# Shaping a minibinder against a GNAT acetyltransferase

The starting design is a 63-residue minibinder that lays its first helix across the target, with a loop and its second helix adding support. The target is an acetyltransferase (GNAT) family protein from Polynucleobacter.

Target sequence: MYKTSNTFPLNTTPVLVLELSITHIEQIRAHLLSLSEEDRLLRFGMFASDLFIENYVSSFDFGHDVFFGVFNNALSLIGFAHLGYSSSQGKSFNDAEFGVSVSESGRGIGIGTALFKRAAMHCRNSNIGILYVHCLSSNQGMMHIARKAGMVVEKSHGEAEAHLRIKPGNQASLIRETLDSHVAVIDYSIKETFQQVLKMALRLYKPRKFI

Starting design: DAERERRAKEYGELERRLAKHQRNLALAEKSPGGRDAPNARVARAQIEETRRDMREIERLDAQ

Here is the predicted structure of the unmutated complex.
Amino acid sequence: MYKTSNTFPLNTTPVLVLELSITHIEQIRAHLLSLSEEDRLLRFGMFASDLFIENYVSSFDFGHDVFFGVFNNALSLIGFAHLGYSSSQGKSFNDAEFGVSVSESGRGIGIGTALFKRAAMHCRNSNIGILYVHCLSSNQGMMHIARKAGMVVEKSHGEAEAHLRIKPGNQASLIRETLDSHVAVIDYSIKETFQQVLKMALRLYKPRKFI
Amino acid sequence: DAERERRAKEYGELERRLAKHQRNLALAEKSPGGRDAPNARVARAQIEETRRDMREIERLDAQ
Repeated sequence: MYKTSNTFPLNTTPVLVLELSITHIEQIRAHLLSLSEEDRLLRFGMFASDLFIENYVSSFDFGHDVFFGVFNNALSLIGFAHLGYSSSQGKSFNDAEFGVSVSESGRGIGIGTALFKRAAMHCRNSNIGILYVHCLSSNQGMMHIARKAGMVVEKSHGEAEAHLRIKPGNQASLIRETLDSHVAVIDYSIKETFQQVLKMALRLYKPRKFI
Repeated sequence: DAERERRAKEYGELERRLAKHQRNLALAEKSPGGRDAPNARVARAQIEETRRDMREIERLDAQ
């Protein structure tokens, strides 16, 4: 008995995106500091020293901006997104700006796209009319995300801006965001519990050196 | 009229780009070297380029 291509594939692992809070600040710092010089250039549009990154992380306002993350089983942050407000003066709607970085170990499994889709859903439920991305025009990863999302891309002077008009939220979109949020929280909690159990097991199994 | 609408859209893009570069400059200037930090110099160049483009649109709209 065989299932058709319309059935849910076995062993598929969806990318779960968690909304971050101040409790994740050390994981965010570690992720950003782990980026190569090239990845930092692509993320920030300029060279970003370790101190520049420390300043960026210290500037976070979790009460104003929204942050998303994807974690591996060790609770290392392997994908990170920053959704910031960008007001269009004289406009009838609010705007948002999306920034994303994905660790080398997390590439090739759709993490950047998952982060974008999650941020766009949040925009939809938050009365955001347009979602913007600013990046170097050489940023092929972000250009790929923008094309897949159907964004309108404008290039000028080695830089690019992409935008997506966000349709208004409804009851279904609110329910979906709530469910996605709960699933991600549950997943994180399971990983956290497993890490605590593993840490305790290692303490019991490896006697301390007393020399 | 259509041309003015295109320039208004481009001006909005430039305003968002300017704001991004200004945020980057602020972060860069907190580093050792301050205003002379290498990335602060890059950010200032990006700001000036963006401001030049904005001034050109302002000139065309003033005609």

The binder's K9, R16, R17 and R23 form salt bridges with the target's E154, E161, E159 and E97, respectively. Farther along, binder N24, L27 and A28 gather around target F52, on a largely nonpolar patch that also includes M46 and L51.

All structures and binding effects here come from computation rather than measurement. Each mutant is compared with the parent, the best design up to that point, and every replacement is in the binder.

## 1. N39->L/Q46->K

Problem: On the binder's second helix, N39 rests against target M46, and Q46 hydrogen-bonds to the backbone of target G45. What does N39->L/Q46->K do?

Solution: Predicted binding is improved, and this mutant becomes the parent. L39 reaches target M46, A48, S49 and F52, while K46 gives up the hydrogen bond and only grazes G45 and E159. Leucine probably suits the nonpolar patch better than an amide, though the replacements are not tested separately.

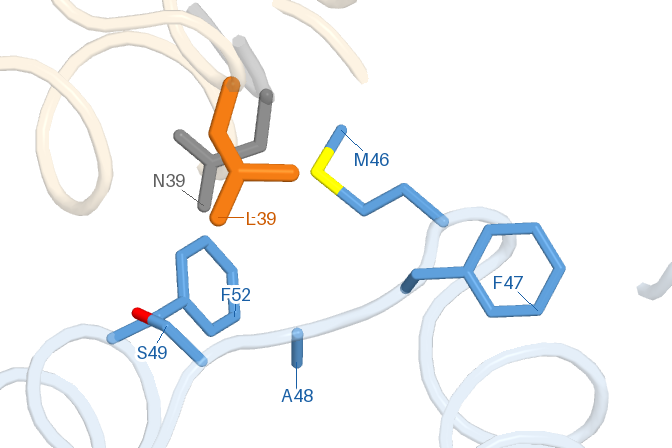
N39->L beside target M46, A48, S49 and F52, with the old side chain gray, the new one orange and the target's residues blue. In every panel, a dashed line is a polar contact in that particular model; the discussion ignores those that don't recur across predictions.

## 2. E13->Y/R17->Y

Problem: On the first helix, E13 lies against the like-charged target E154 and E161. Binder R17 pairs with target E159 and hydrogen-bonds to S156. How does E13->Y/R17->Y fare?

Solution: Predicted binding is sharply reduced, with no reliable placement on the target. Losing the arginine's charge may outweigh any relief from repulsion, or the rings may fit poorly.

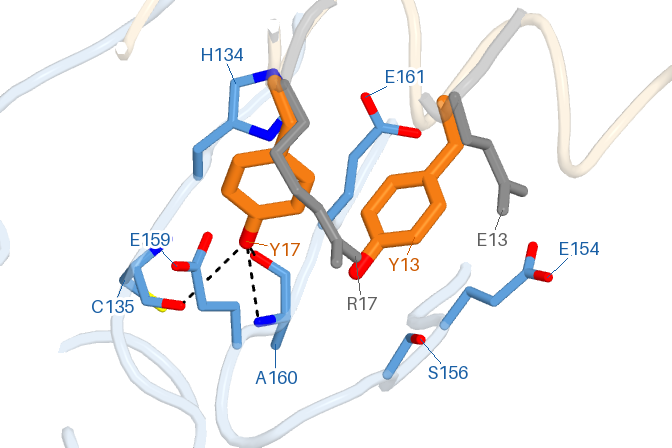
E13->Y/R17->Y near target E154, S156, E159 and E161.

## 3. R16->M/P32->L

Problem: Binder R16 leans on target Y132 and forms a salt bridge with E161, while the loop residue P32 touches target L51. What follows from R16->M/P32->L?

Solution: The model cannot place this mutant with confidence, and predicted binding is greatly reduced. Methionine cannot form the salt bridge, and removing proline may loosen the loop.

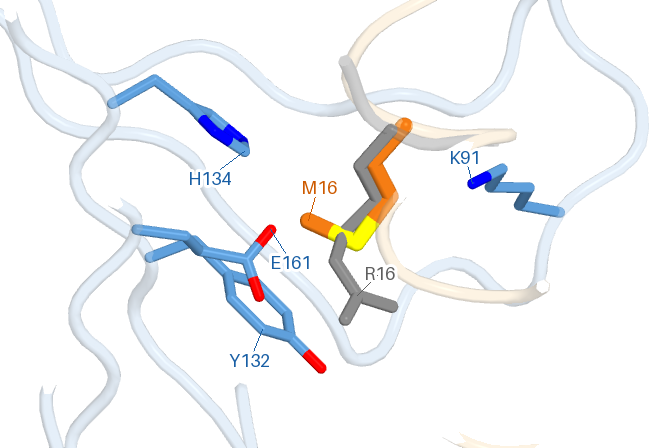
R16->M, laid onto the parent's pose, near target Y132, H134 and E161.

## 4. E13->Y/A28->F

Problem: Binder E13 sits by target E154 and E161, and the small A28 meets target F52. What happens with E13->Y/A28->F?

Solution: Predicted binding is much reduced, and the pose becomes uncertain. A ring may not fit where alanine lies against F52, but Y13 could equally be responsible.

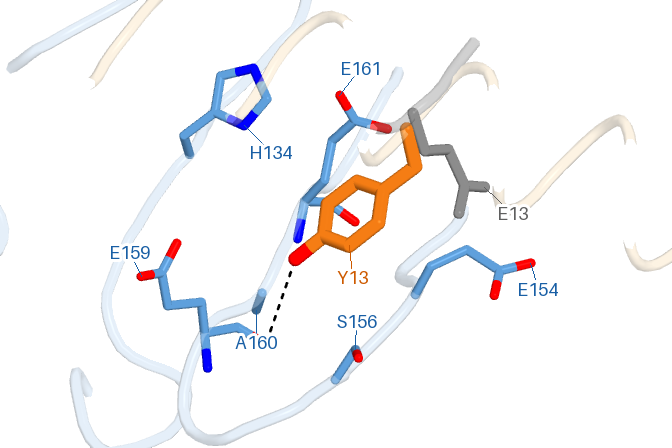
E13->Y near target E154, E159 and E161.

## 5. R17->A/E49->S

Problem: Binder R17 engages target S156 and E159, whereas E49, on the second helix, only brushes target H157. What is the effect of R17->A/E49->S?

Solution: No dependable pose emerges, and predicted binding is heavily reduced. Alanine has neither arginine's reach nor its charge, making it the likelier cause.

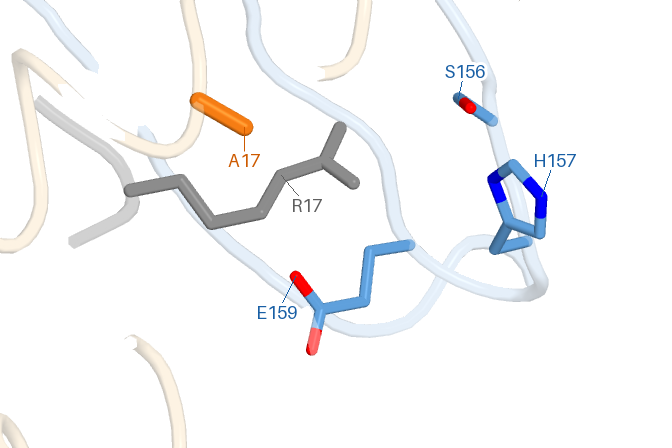
R17->A near target S156, H157 and E159.

## 6. R16->H/R17->H

Problem: The binder's neighboring arginines pair with target E161 and E159. How does R16->H/R17->H compare?

Solution: Predicted binding is reduced by a wide margin, without a credible docking position. Histidine is shorter and mostly uncharged at neutral pH, so it probably sustains neither salt bridge.

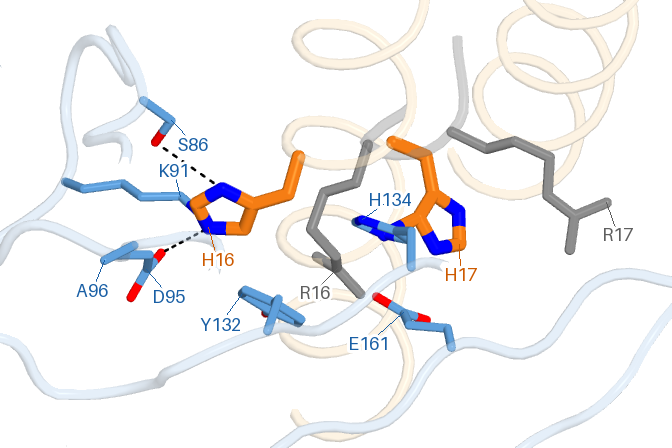
R16->H/R17->H near target D95, Y132, H134 and E161.

## 7. E15->A

Problem: Binder E15, on the first helix, makes only glancing contact with target K91. What does E15->A do?

Solution: Predicted binding is greatly reduced, and the binder's placement is left in doubt. So faint a contact does not explain the result.

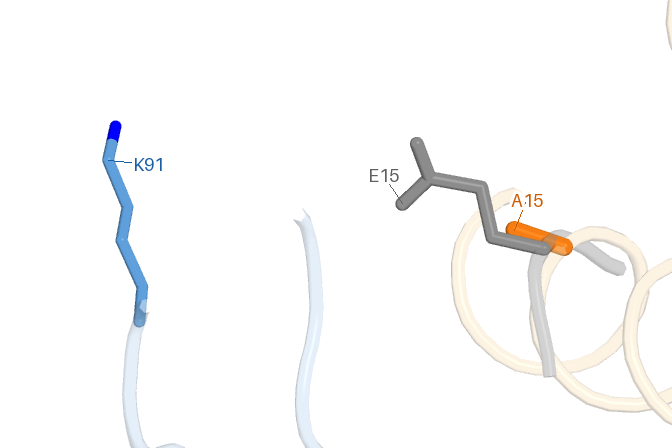
E15->A near target K91.

## 8. E13->Y/R16->V

Problem: Binder E13 adjoins target E154 and E161, and R16 contacts Y132 and E161. What comes of E13->Y/R16->V?

Solution: Predicted binding is strongly reduced, with no convincing pose. Valine removes a salt bridge and is a poor helix former. Every mutant with Y13 has fared badly, but always alongside another replacement.

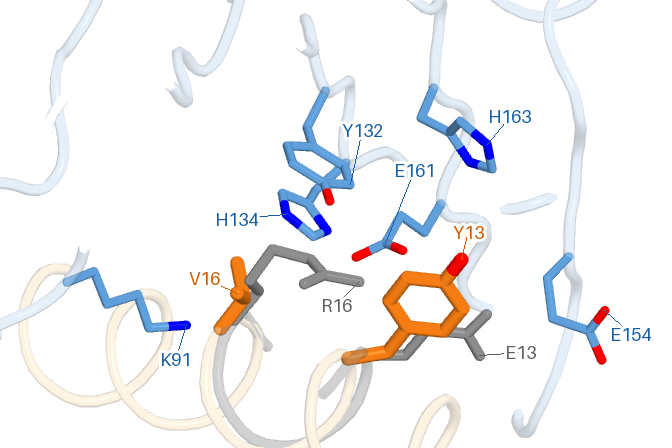
E13->Y/R16->V, laid onto the parent's pose, near target Y132, E154 and E161.

## 9. K20->Y

Problem: Midway along the first helix, binder K20 rests on target H134. What is the effect of K20->Y?

Solution: Predicted binding is improved, and Y20 is carried forward. It keeps the H134 contact and adds a hydrogen bond to the backbone of target F44, so a rigid ring tipped with a hydroxyl seems well suited to this gap.

Elsewhere, binder R16 gains a salt bridge with target D95, and K46 with E159. Binder E13 eases away from target E154 and E161, although E49 now lies near the like-charged E159.

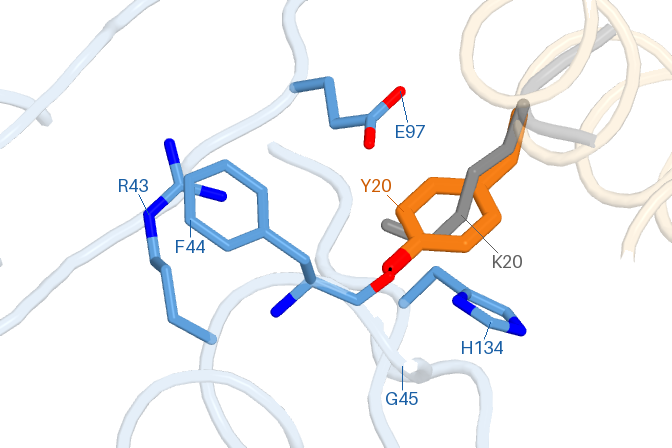
K20->Y near target F44, E97 and H134.

## 10. E13->D/N24->D

Problem: Binder E13 now just skims target E154 and H163. Binder N24 hydrogen-bonds to the target's F44 backbone and nestles against M46 and F52. How does E13->D/N24->D fare?

Solution: Predicted binding is severely reduced, and no trustworthy pose is found. Aspartate at 24 lacks the amide's hydrogen-bond donor and brings charge to nonpolar neighbors, a plausible cause, though D13 may contribute.

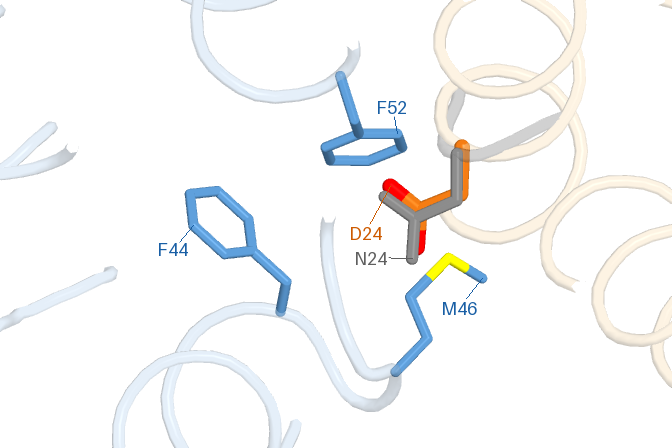
N24->D, laid onto the parent's pose, near target F44, M46 and F52.

## 11. R16->L/L27->F

Problem: Binder R16 pairs with target D95 and touches Y132, while L27 fits against target F52, N55 and Y56. What happens with R16->L/L27->F?

Solution: The mutant has no clear position on the target, and predicted binding is far reduced. Leucine at 16 forfeits the charge pairing, and phenylalanine may crowd the space at 27.

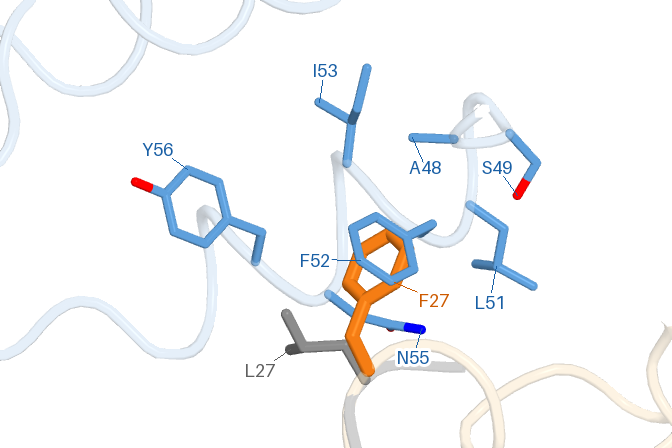
L27->F, laid onto the parent's pose, near target F52, N55 and Y56.

## 12. E15->D/E49->L

Problem: Binder E15 has no lasting target contact in this parent, and E49 lies against target H157, close to E159. What does E15->D/E49->L do?

Solution: Predicted binding is reduced. Neither new residue holds a contact, and binder E13 moves nearer the like-charged target E154. The lost H157 contact may matter, as may aspartate's weaker preference for helices.

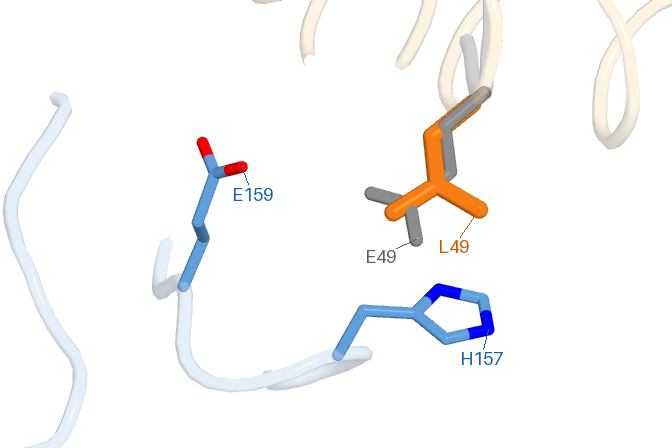
E49->L near target H157 and E159.

## 13. E15->Q/R35->I

Problem: Neither binder E15 nor R35, at the start of the second helix, touches the target consistently. What follows from E15->Q/R35->I?

Solution: Predicted binding is improved, making this mutant the parent. I35 settles on target L51 as binder P32 leaves it, and E13 returns to target E154 and E161. Q15 stays out of contact. The new nonpolar pairing is the likelier explanation, although Q15 also removes a negative charge from a binder facing an acidic site.

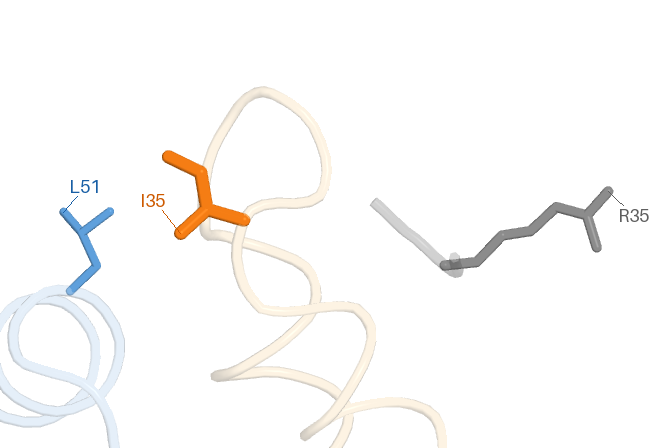
R35->I near target L51, with the old binder laid onto the new pose.

## 14. Y20->R/L39->A

Problem: Binder Y20 links the target's F44 backbone and H134, while L39 covers target M46 and F52. How does Y20->R/L39->A compare?

Solution: Here predicted binding is reduced. R20 keeps H134 but loses the hydrogen bond, and A39 reaches only M46. Binder R16 also trades its salt bridge with target D95 for a hydrogen bond to Y132. Both replacements plausibly contribute.

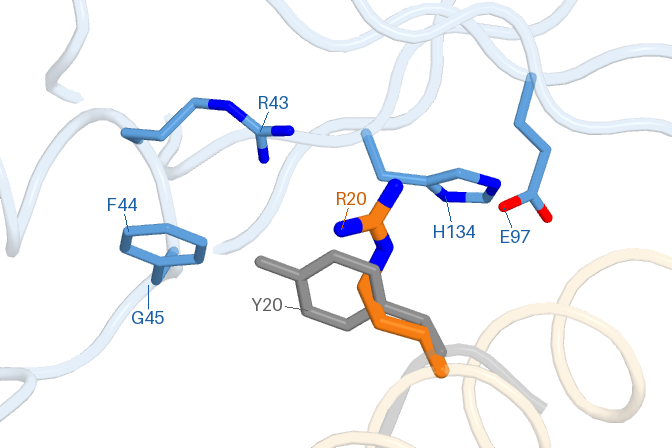
Y20->R near target F44, E97 and H134.

## 15. Y20->R/E29->R

Problem: Binder Y20 contacts target F44 and H134, whereas E29, late in the first helix, has no regular partner on the target. What comes of Y20->R/E29->R?

Solution: Predicted binding is greatly reduced. R20 touches target H134 and gains a salt bridge with E159, but the F44 hydrogen bond is gone, and binder R16 again loses target D95. R29 makes no lasting contact. Added positive charge apparently cannot stand in for the tyrosine, though the contacts do not explain why this drop exceeds the previous one.

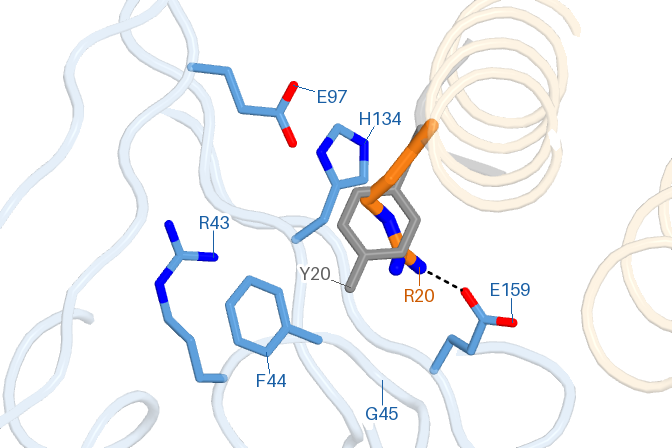
Y20->R near target F44, H134 and E159.

## What the predictions favor

The best design is mutant 13, which carries E15->Q/K20->Y/R35->I/N39->L/Q46->K. Its predicted binding is much improved over the start, and its interface is modelled with confidence.

Final design: DAERERRAKEYGELQRRLAYHQRNLALAEKSPGGIDAPLARVARAKIEETRRDMREIERLDAQ

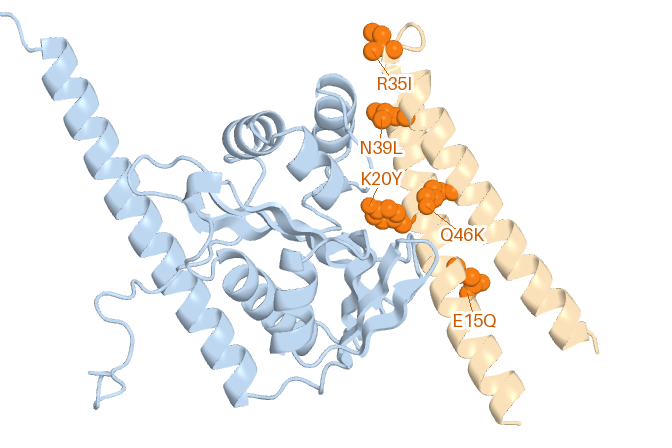
The final complex, with the target pale blue, the binder pale orange and the side chains that differ from the start as orange spheres.

Against the target's acidic strands, the predictions favor long, positively charged side chains: binder R16 for D95 and E161, R23 for E97, K9 for E154, and R17 and K46 beside E159. At binder position 20 they prefer tyrosine, spanning target H134 and the F44 backbone, over lysine and apparently over arginine.

On the target's M46, L51 and F52 patch, they favor aliphatic side chains, namely binder L27, I35 and L39, with a small A28 and a neutral, hydrogen-bonding N24.

The predictions argue against giving up R16 or R17. They also caution against aromatic rings at binder positions 13, 27 and 28, aspartate at 24 and leucine at 49, although all of this evidence comes from paired replacements. Alanine at 15 is disfavored on its own, for reasons the interface does not reveal.